Side-chain recognition between a minibinder and a putative pre-16S rRNA nuclease

The surface that this minibinder covers is a patch of strands, bordered by loops and the end of a helix, on a putative pre-16S rRNA nuclease from Pseudomonadota. A tryptophan and several aliphatic side chains give the patch a nonpolar center, with arginines and acidic residues around it.

The target sequence is: MSGPRLLLGFDYGTRQIGVAVGQAITGQARELCVLKAQNGVPDWSRVEQLVKEWRPDAMVVGLPLNMDGTPSEMSERAERFARRLHGRFGLPVHTHDERLTTFEAKGYRLAQGQRDGYRRRPVDALAAALLLEGWLAERPAG

The starting binder, 78 residues long, is: MSDEEVLRDAEISFMFYKHSRKRYFFEKRNGKEPTKEELEERKKQMIQDLKNFLDFVKKNAEKLTDAQLKEFEKKLKQ

Here is the predicted structure of the unmutated complex.
């Protein structure tokens, strides 16, 4: 089984960035946190702490493409964020189509805890876990 | 799997357990105590992560050194 074994996943946004961690051998991901961002720029020291704690082999950034699959302004920002991650950490950074991931995360949250509402659990971190699991499921078996 | 790959996956599996353990024992929900339902979910995740780690190590023990196994045992006691 070649390829990355531990990955961080990012659900990119200009105000909030959801973060998850995934293990390749199980295909499972775990919500970690939501990073506050200002105009798409997170506190990079917080990202560095996550990288030091988890020591990922690679990263995945979701691309919020337009529904017709063309680039959106947000997907272009997400690709720029992916390049910044690569530049700062020297790790491979992949992108993953997440056109329905945020909607799915909200629907899952609403179905799971209607009485609590999705505001009590960070939707962006769940979205990051879902996109990371999707990426893991689509990659070729080693 | 190579011995190096087995060690890495064992370490990763342990990191998932360590993370879920921290959430069960120490993490608050927005500064508030978690509900009974949240605690039970966290406990189930911690137990499952521990089981996954122990099962992986057991299955692959021949590819780990005695020193590596002792280090994991030490970390489990913390």
């Amino acid at each position: 089984m070649s390829g990355p074994r531990l990955l961080l996943g990012f659900d990119y946004g200009t105000r909030q960035i959801g973060v998850a961690v995934g293990q390749a051998i199980t295909g499972q991901a775990r919500e970690l946190c939501v990073l506050k961002a200002q105009n798409g720029v997170p506190d990079w020291s917080r990202v560095e702490q996550l990288v030091k704690e988890w020591r990922p082999d690679a990263m995945v950034v979701g691309l919020p493409l337009n529904m017709d699959g063309t680039p959106s302004e947000m997907s272009e920002r997400a690709e720029r964020f992916a390049r910044r991650l690569h530049g700062r950490f020297g790790l491979p950074v992949h992108t993953h189509d997440e056109r329905l991931t945020t909607f799915e995360a909200k629907g899952y949250r609403l179905a799971q805890g209607q009485r609590d509402g999705y505001r009590r659990r960070p939707v962006d971190a769940l979205a990051a876990a879902l996109l990371l699991e999707g990426w893991l499921a689509e990659r070729p078996a080693g | 799997m190579s011995d190096e790959e087995v060690l890495r996956d064992a370490e990763i599996s342990f990191m998932f357990y360590k993370h879920s353990r921290k959430r069960y024992f120490f993490e608050k929900r927005n500064g508030k105590e978690p509900t009974k339902e949240e605690l039970e979910e966290r406990k189930k995740q911690m137990i499952q992560d521990l089981k996954n780690f122990l099962d992986f190590v057991k299955k692959n023990a021949e590819k780990l050194t005695d020193a590596q196994l002792k280090e994991f045992e030490k970390k489990l006691k913390q």

The binder's first helix lays I12, M15, F16 and H19 across target residues that include L6, V21, Q23, L32 and W54. Salt bridges flank this row, joining binder E5 and D9 to target R5, binder R8 to target D57, and binder D49, on the second helix, to target R30.

All structures and binding effects described here come from computation, not measurement. Each mutant is made from the working design, the best so far, and compared with it.

1. The predicted effect of F to L at position 14 on binding is strongly positive. Neither side chain at this first-helix position keeps a steady contact with the target. Elsewhere, binder R29 comes to rest against target Y118, but the contacts do not clearly explain so large a gain. Leucine may alter how the binder's own helices settle together. The mutation enters the working design.

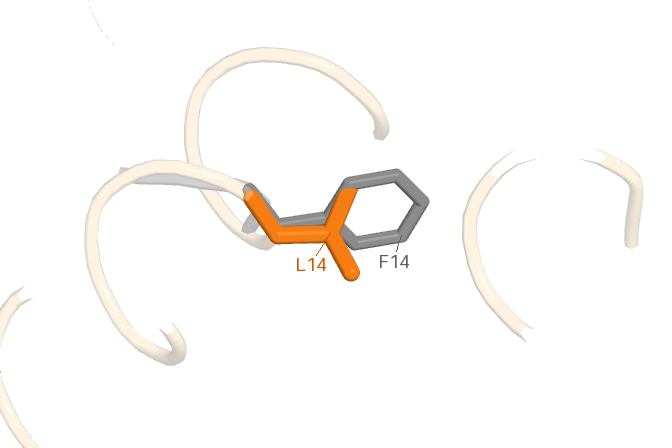
F to L at position 14, with the old side chain gray and the new one orange; target residues, blue in close-ups, are too distant to appear here. Only one of the repeated predictions is pictured each time, with dashes for its possible hydrogen bonds; a bond that most other predictions lack is treated as absent in the text.

2. When S to T at position 13 is put into the binder, predicted affinity for the target falls. Serine and threonine alike only graze target Q23 from the first helix. However, binder M1 leaves target I25, and binder R23 loses its hydrogen bonds to the backbone of target E31 and L32. The added methyl group may shift the helix, though nothing at position 13 itself accounts for the loss. The working design is unchanged.

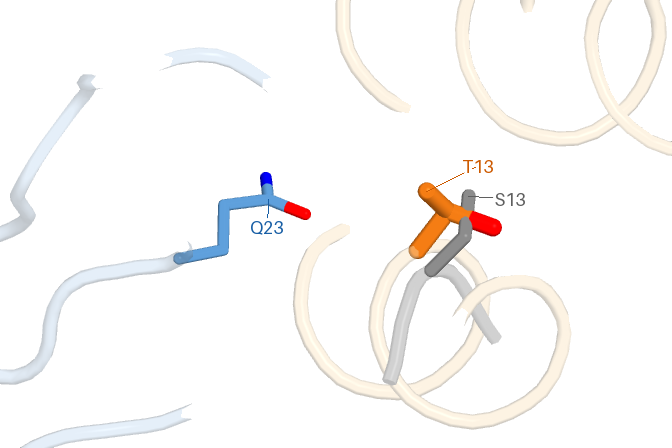
S to T at position 13, beside target Q23.

3. For the mutant with D to E at position 9, the interface is predicted to bind worse. Glutamate keeps aspartate's salt bridge to target R5 and its packing with target R5 and I25, and adds a hydrogen bond to target Q23. Meanwhile, binder M1, F16 and R23 lose contacts with target I25, G22 and the E31 backbone, respectively. Accommodating the longer acid on the first helix may cost more than the new bond returns. Aspartate stays.

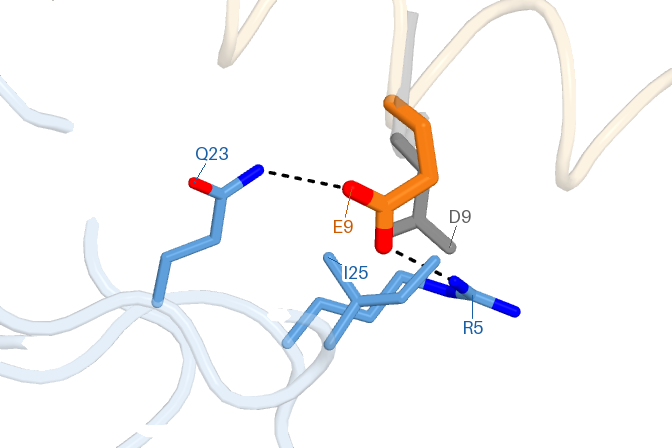
D to E at position 9, with target R5, Q23 and I25.

4. The mutation I to T at position 12 signals a predicted loss of affinity. Isoleucine, midway along the first helix, lies against target R5, L6 and Q23. Threonine retains the packing only with L6 and hydrogen-bonds to Q23, as binder S13 now does too. Binder E5 loses its salt bridge to target R5, and binder F16 and R29 part from target L6 and Y118. Polar bonds appear to be a poor exchange for a nonpolar fit here, and isoleucine is retained.

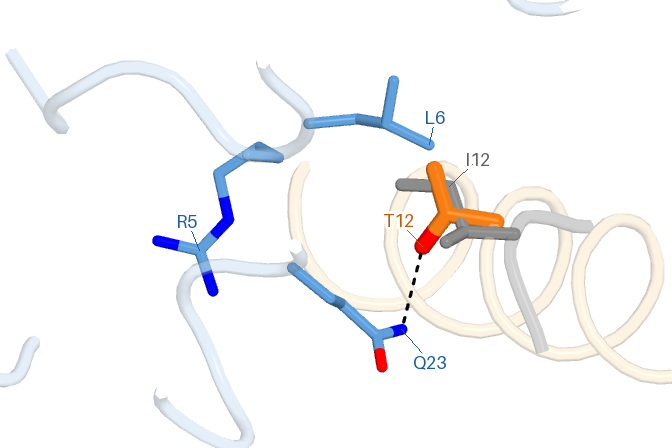
I to T at position 12, with target R5, L6 and Q23.

5. The computed effect of D to A at position 49 on binding is strongly negative. Aspartate reaches from the second helix to pair with target R30, whereas the uncharged alanine hardly meets it. Binder M1 also loses target I25, and binder R23 its bonds to the target backbone, although binder S13 gains a hydrogen bond to target Q23. The missing salt bridge is the likeliest cause, and the mutant is set aside.

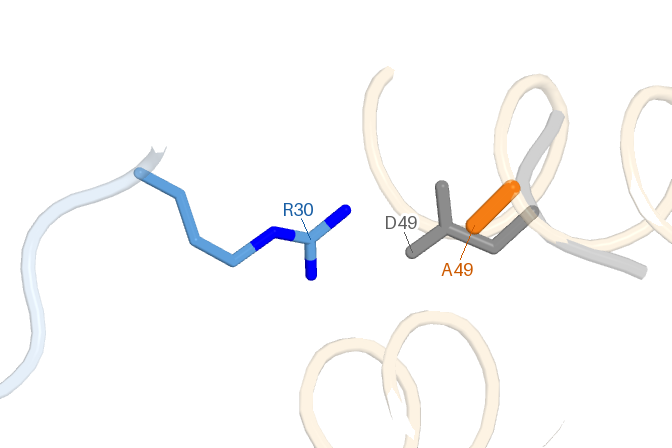
D to A at position 49, beside target R30.

6. When E to Y at position 5 and S to T at position 13 go into the binder together, predicted affinity rises. Near the start of the first helix, glutamate's hydrogen bond to target S2 and salt bridge to target R5 give way to a ring lying against target M1, S2 and R5. Threonine only brushes target Q23 and I25, and binder F16 loses touch with target L6. Since threonine alone is unfavorable in the same background (mutant 2), the gain probably comes from tyrosine's broad surface. Both mutations are carried forward.

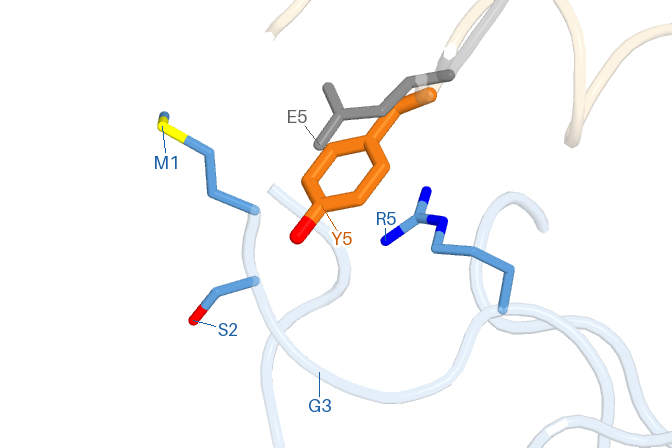
E to Y at position 5, with target M1, S2, G3 and R5.

7. With R to V at position 8 and D to E at position 9, the modelled interface binds far worse. Valine still touches target R5 but cannot make arginine's salt bridge to target D57 or its hydrogen bond to the target R55 backbone. Glutamate keeps the bridge to target R5 and adds contacts with target Q23 and I25. Binder F16 trades target G22 for L6, and binder F56 leaves target I25. Losing the polar links at position 8 plausibly matters, but glutamate is itself unfavorable in mutant 3, so the blame cannot be divided. Neither mutation is kept.

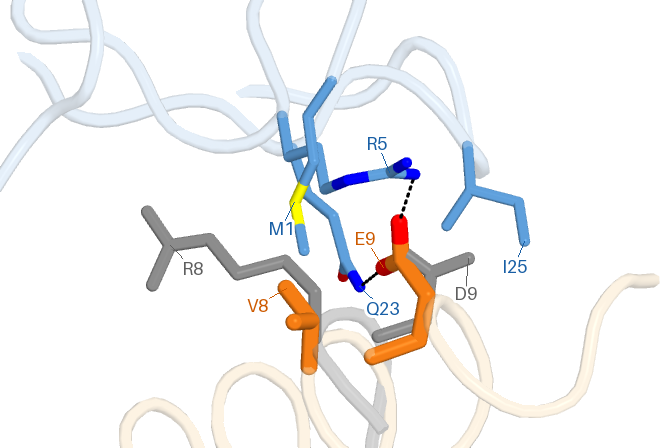
R to V at position 8 and D to E at position 9, with the old binder laid onto the new pose, near target M1, R5, Q23 and I25.

8. For Y to N at position 5, the prediction points to an affinity loss. Asparagine touches target R5 and hydrogen-bonds to it, but gives up tyrosine's contacts with target M1 and S2. As with the original glutamate, a polar link to the arginine seems worth less than a ring spread across the target's N-terminal segment. Tyrosine remains.

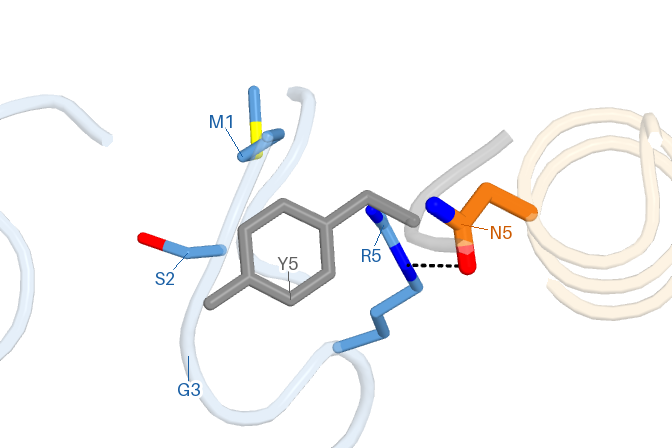
Y to N at position 5, with target M1, S2, G3 and R5.

9. The predicted effect of R to Y at position 8 on binding is about neutral. Tyrosine stays against target R5 and replaces the salt bridge to target D57 with a hydrogen bond. The bond to the target R55 backbone goes, but so does the closeness of two positive charges there. Binder F16 regains target L6, and binder H19 bonds to target R30. Position 8 may therefore need a long hydrogen-bond donor, which valine is not, more than a charge. The working design keeps arginine.

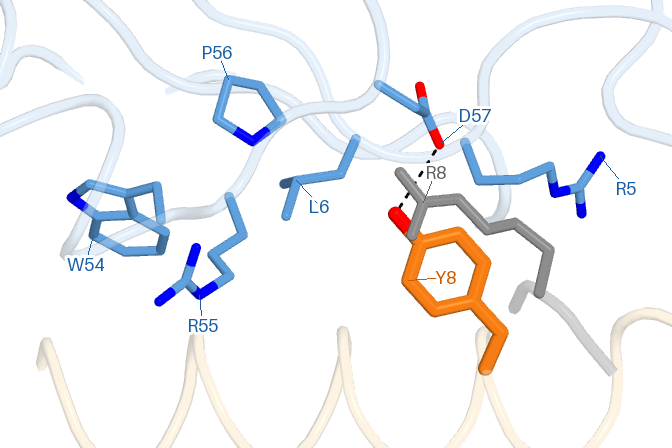
R to Y at position 8, with target R5, L6, W54, R55, P56 and D57.

10. When I to M at position 12 and Q to D at position 45 are introduced, expected affinity roughly holds. Methionine keeps only target L6 among isoleucine's partners, and binder R8 no longer rests against target R5. On the second helix, aspartate preserves glutamine's contact with target R30 and adds a salt bridge to it. Binder H19 gains a hydrogen bond to the backbone of target E31, and binder R23 a salt bridge to its side chain. Gains and losses may cancel, but neither mutation is tested alone, and neither is adopted.

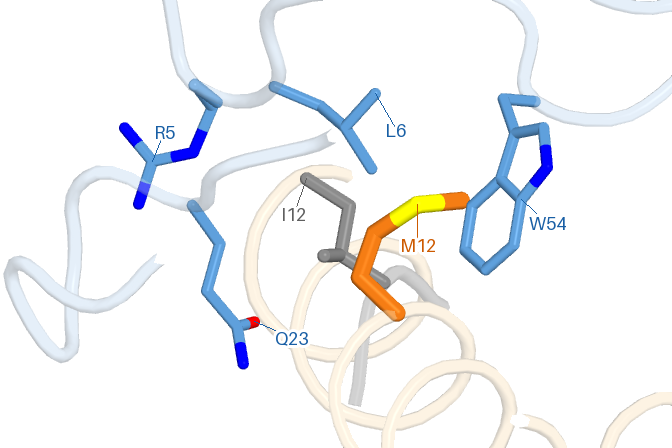
I to M at position 12, with target R5, L6, Q23 and W54.

11. For the mutant with M to I at position 15 and H to Y at position 19, the interface is computed to bind worse. Both first-helix positions keep their partners, target W54 for position 15 and target L32 and W54 for position 19, so the contacts leave the result unexplained. A branched chain or a larger ring may fit less comfortably around the tryptophan. Methionine and histidine stay.

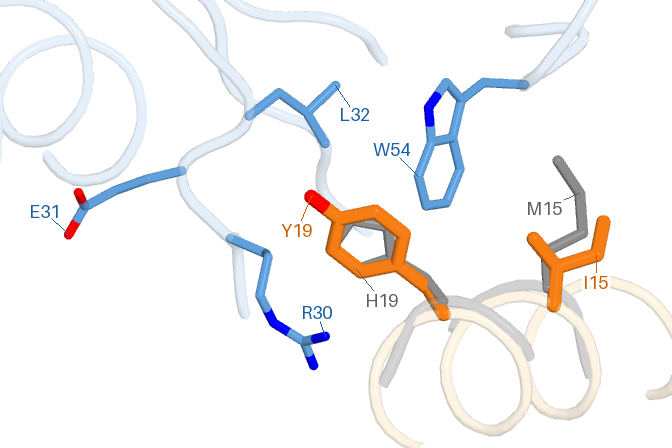
M to I at position 15 and H to Y at position 19, with the old binder laid onto the new pose, near target R30, E31, L32 and W54.

12. The pairing of R to K at position 8 with F to Y at position 16 signals a large predicted loss of affinity. The mutant cannot be placed reliably on the target, so its contacts are unknown. In the working design, F16 nestles among target V21, G22, Q23, R30 and W54, where an added hydroxyl could lack room or a partner. Lysine, for its part, may fail to span target D57 and the R55 backbone as arginine does. Either could be responsible, and both are dropped.

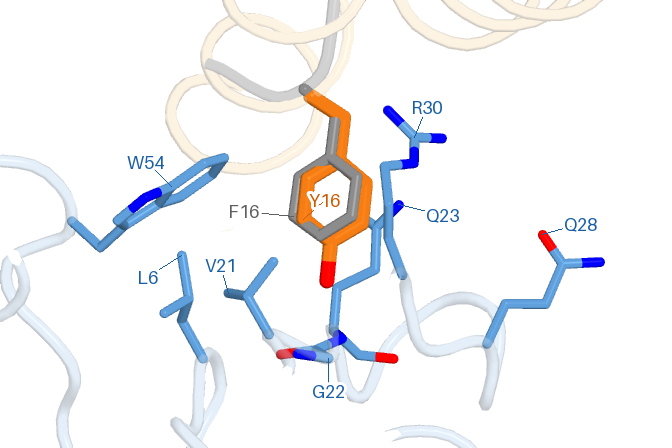
F to Y at position 16, with the mutant laid onto the earlier design's pose, among target L6, V21, G22, Q23, Q28, R30 and W54.

13. The modelled effect of I to L at position 12 on binding is negative. Leucine meets the same target residues, R5, L6 and Q23, and binder N52 even gains a hydrogen bond to target Q28, so the contacts offer no explanation. Because the two side chains are isomers, the difference presumably lies in shape, with isoleucine's branching better matched to this spot. Isoleucine is kept.

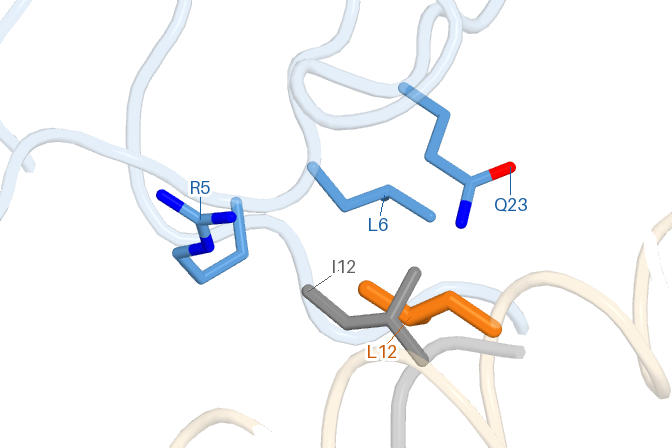
I to L at position 12, with target R5, L6 and Q23.

14. When Q to N at position 45 is put into the binder, predicted affinity rises. The amide still lies against target R30, on a side chain one methylene shorter. The new contacts appear elsewhere: binder H19 hydrogen-bonds to the backbone of target E31, while binder N52 meets target T26 and bonds to target Q28. The shorter side chain may let the second helix settle more snugly. Asparagine joins the working design.

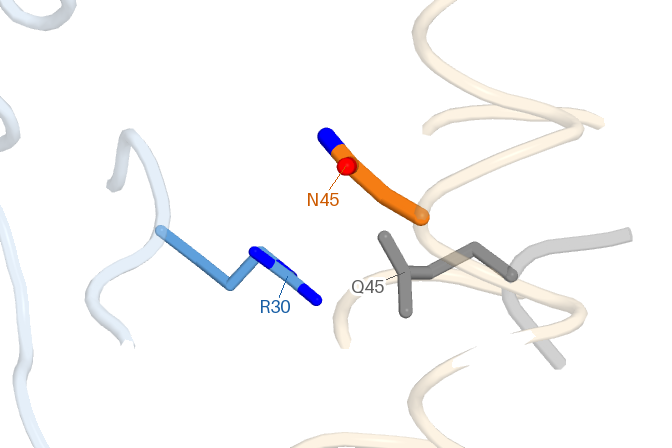
Q to N at position 45, beside target R30.

15. With D to N at position 9 and F to Y at position 16, the interface is predicted to bind far worse. No dependable bound arrangement emerges. Asparagine removes the charge that pairs with target R5, and tyrosine adds a hydroxyl to the ring seated over target V21, G22 and Q23. Tyrosine 16 is common to this mutant and mutant 12, which casts suspicion on it, although it is never tested alone. The working design stands.

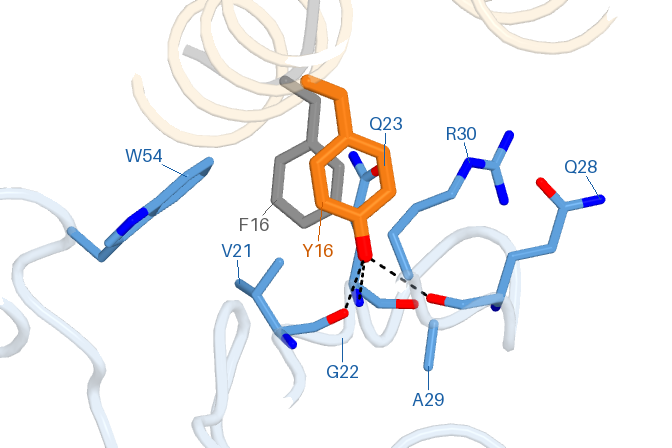
F to Y at position 16, among target V21, G22, Q23, Q28, A29, R30 and W54.

16. For N to E at position 45, the computation indicates an affinity loss. Glutamate maintains the contact with target R30 and adds a salt bridge to it, and binder E11 pairs with target R55. Against this, binder K75 approaches the like charge of target R55, and binder H19 loses both target L32 and the E31 backbone. Asparagine outperforms both glutamine and glutamate, which suggests that length counts for more than charge here. Asparagine remains.

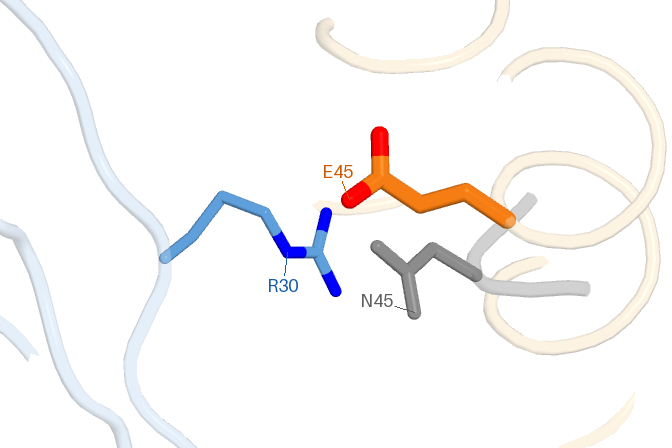
N to E at position 45, beside target R30.

17. The predicted effect of D to N at position 49 on binding is strongly negative. Asparagine is nearly the size of aspartate, but it forms no salt bridge with target R30 and only skims target Q28. The hydrogen bonds from binder H19 and N52 to the target also disappear, although binder E11 pairs with target R55. Taken with the alanine mutant, this implies that the negative charge itself is needed. Aspartate is retained.

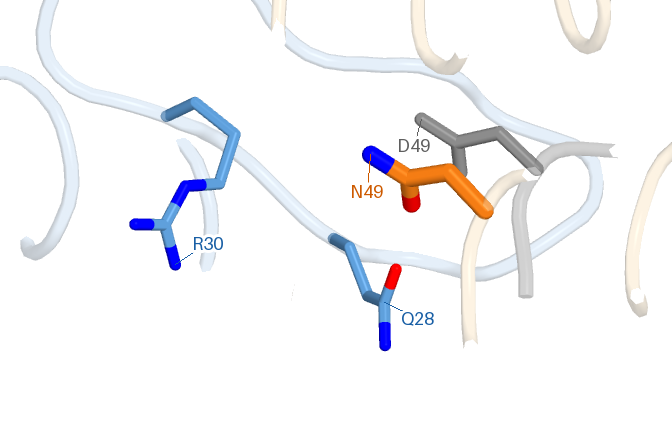
D to N at position 49, with target Q28 and R30.

The best design overall is mutant 14, which carries E to Y at position 5, S to T at position 13, F to L at position 14 and Q to N at position 45. Its interface is modelled with confidence, and it is predicted to bind far better than the starting binder.

Its sequence is: MSDEYVLRDAEITLMFYKHSRKRYFFEKRNGKEPTKEELEERKKNMIQDLKNFLDFVKKNAEKLTDAQLKEFEKKLKQ

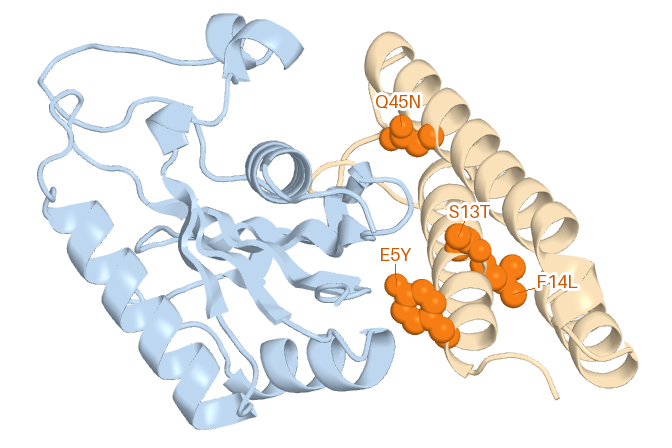
The whole final complex, with the target pale blue, the binder pale orange and the side chains that differ from the start as orange spheres.

Against this target, the predictions favor a closely fitted row of side chains on the binder's first helix: isoleucine at 12 against target R5, L6 and Q23, phenylalanine at 16 over target V21 to Q23, and methionine at 15 with histidine at 19 around target W54. They disfavor threonine or leucine at 12, isoleucine at 15 combined with tyrosine at 19, and especially both mutants containing tyrosine at 16. Leucine is much preferred to phenylalanine at 14, despite having no steady contact with the target, while threonine at 13 shows no benefit of its own.

Around that row, the predictions favor aspartate at 49 to pair with target R30, aspartate at 9 to pair with target R5, and tyrosine at 5 to lie against target R5. Position 8 does best with a donor that reaches target D57, either arginine or tyrosine, and position 45 with a compact asparagine beside target R30. They weigh heavily against neutralizing position 49, and also against glutamate at 9 or 45, where an extra polar bond comes with the loss of contacts elsewhere.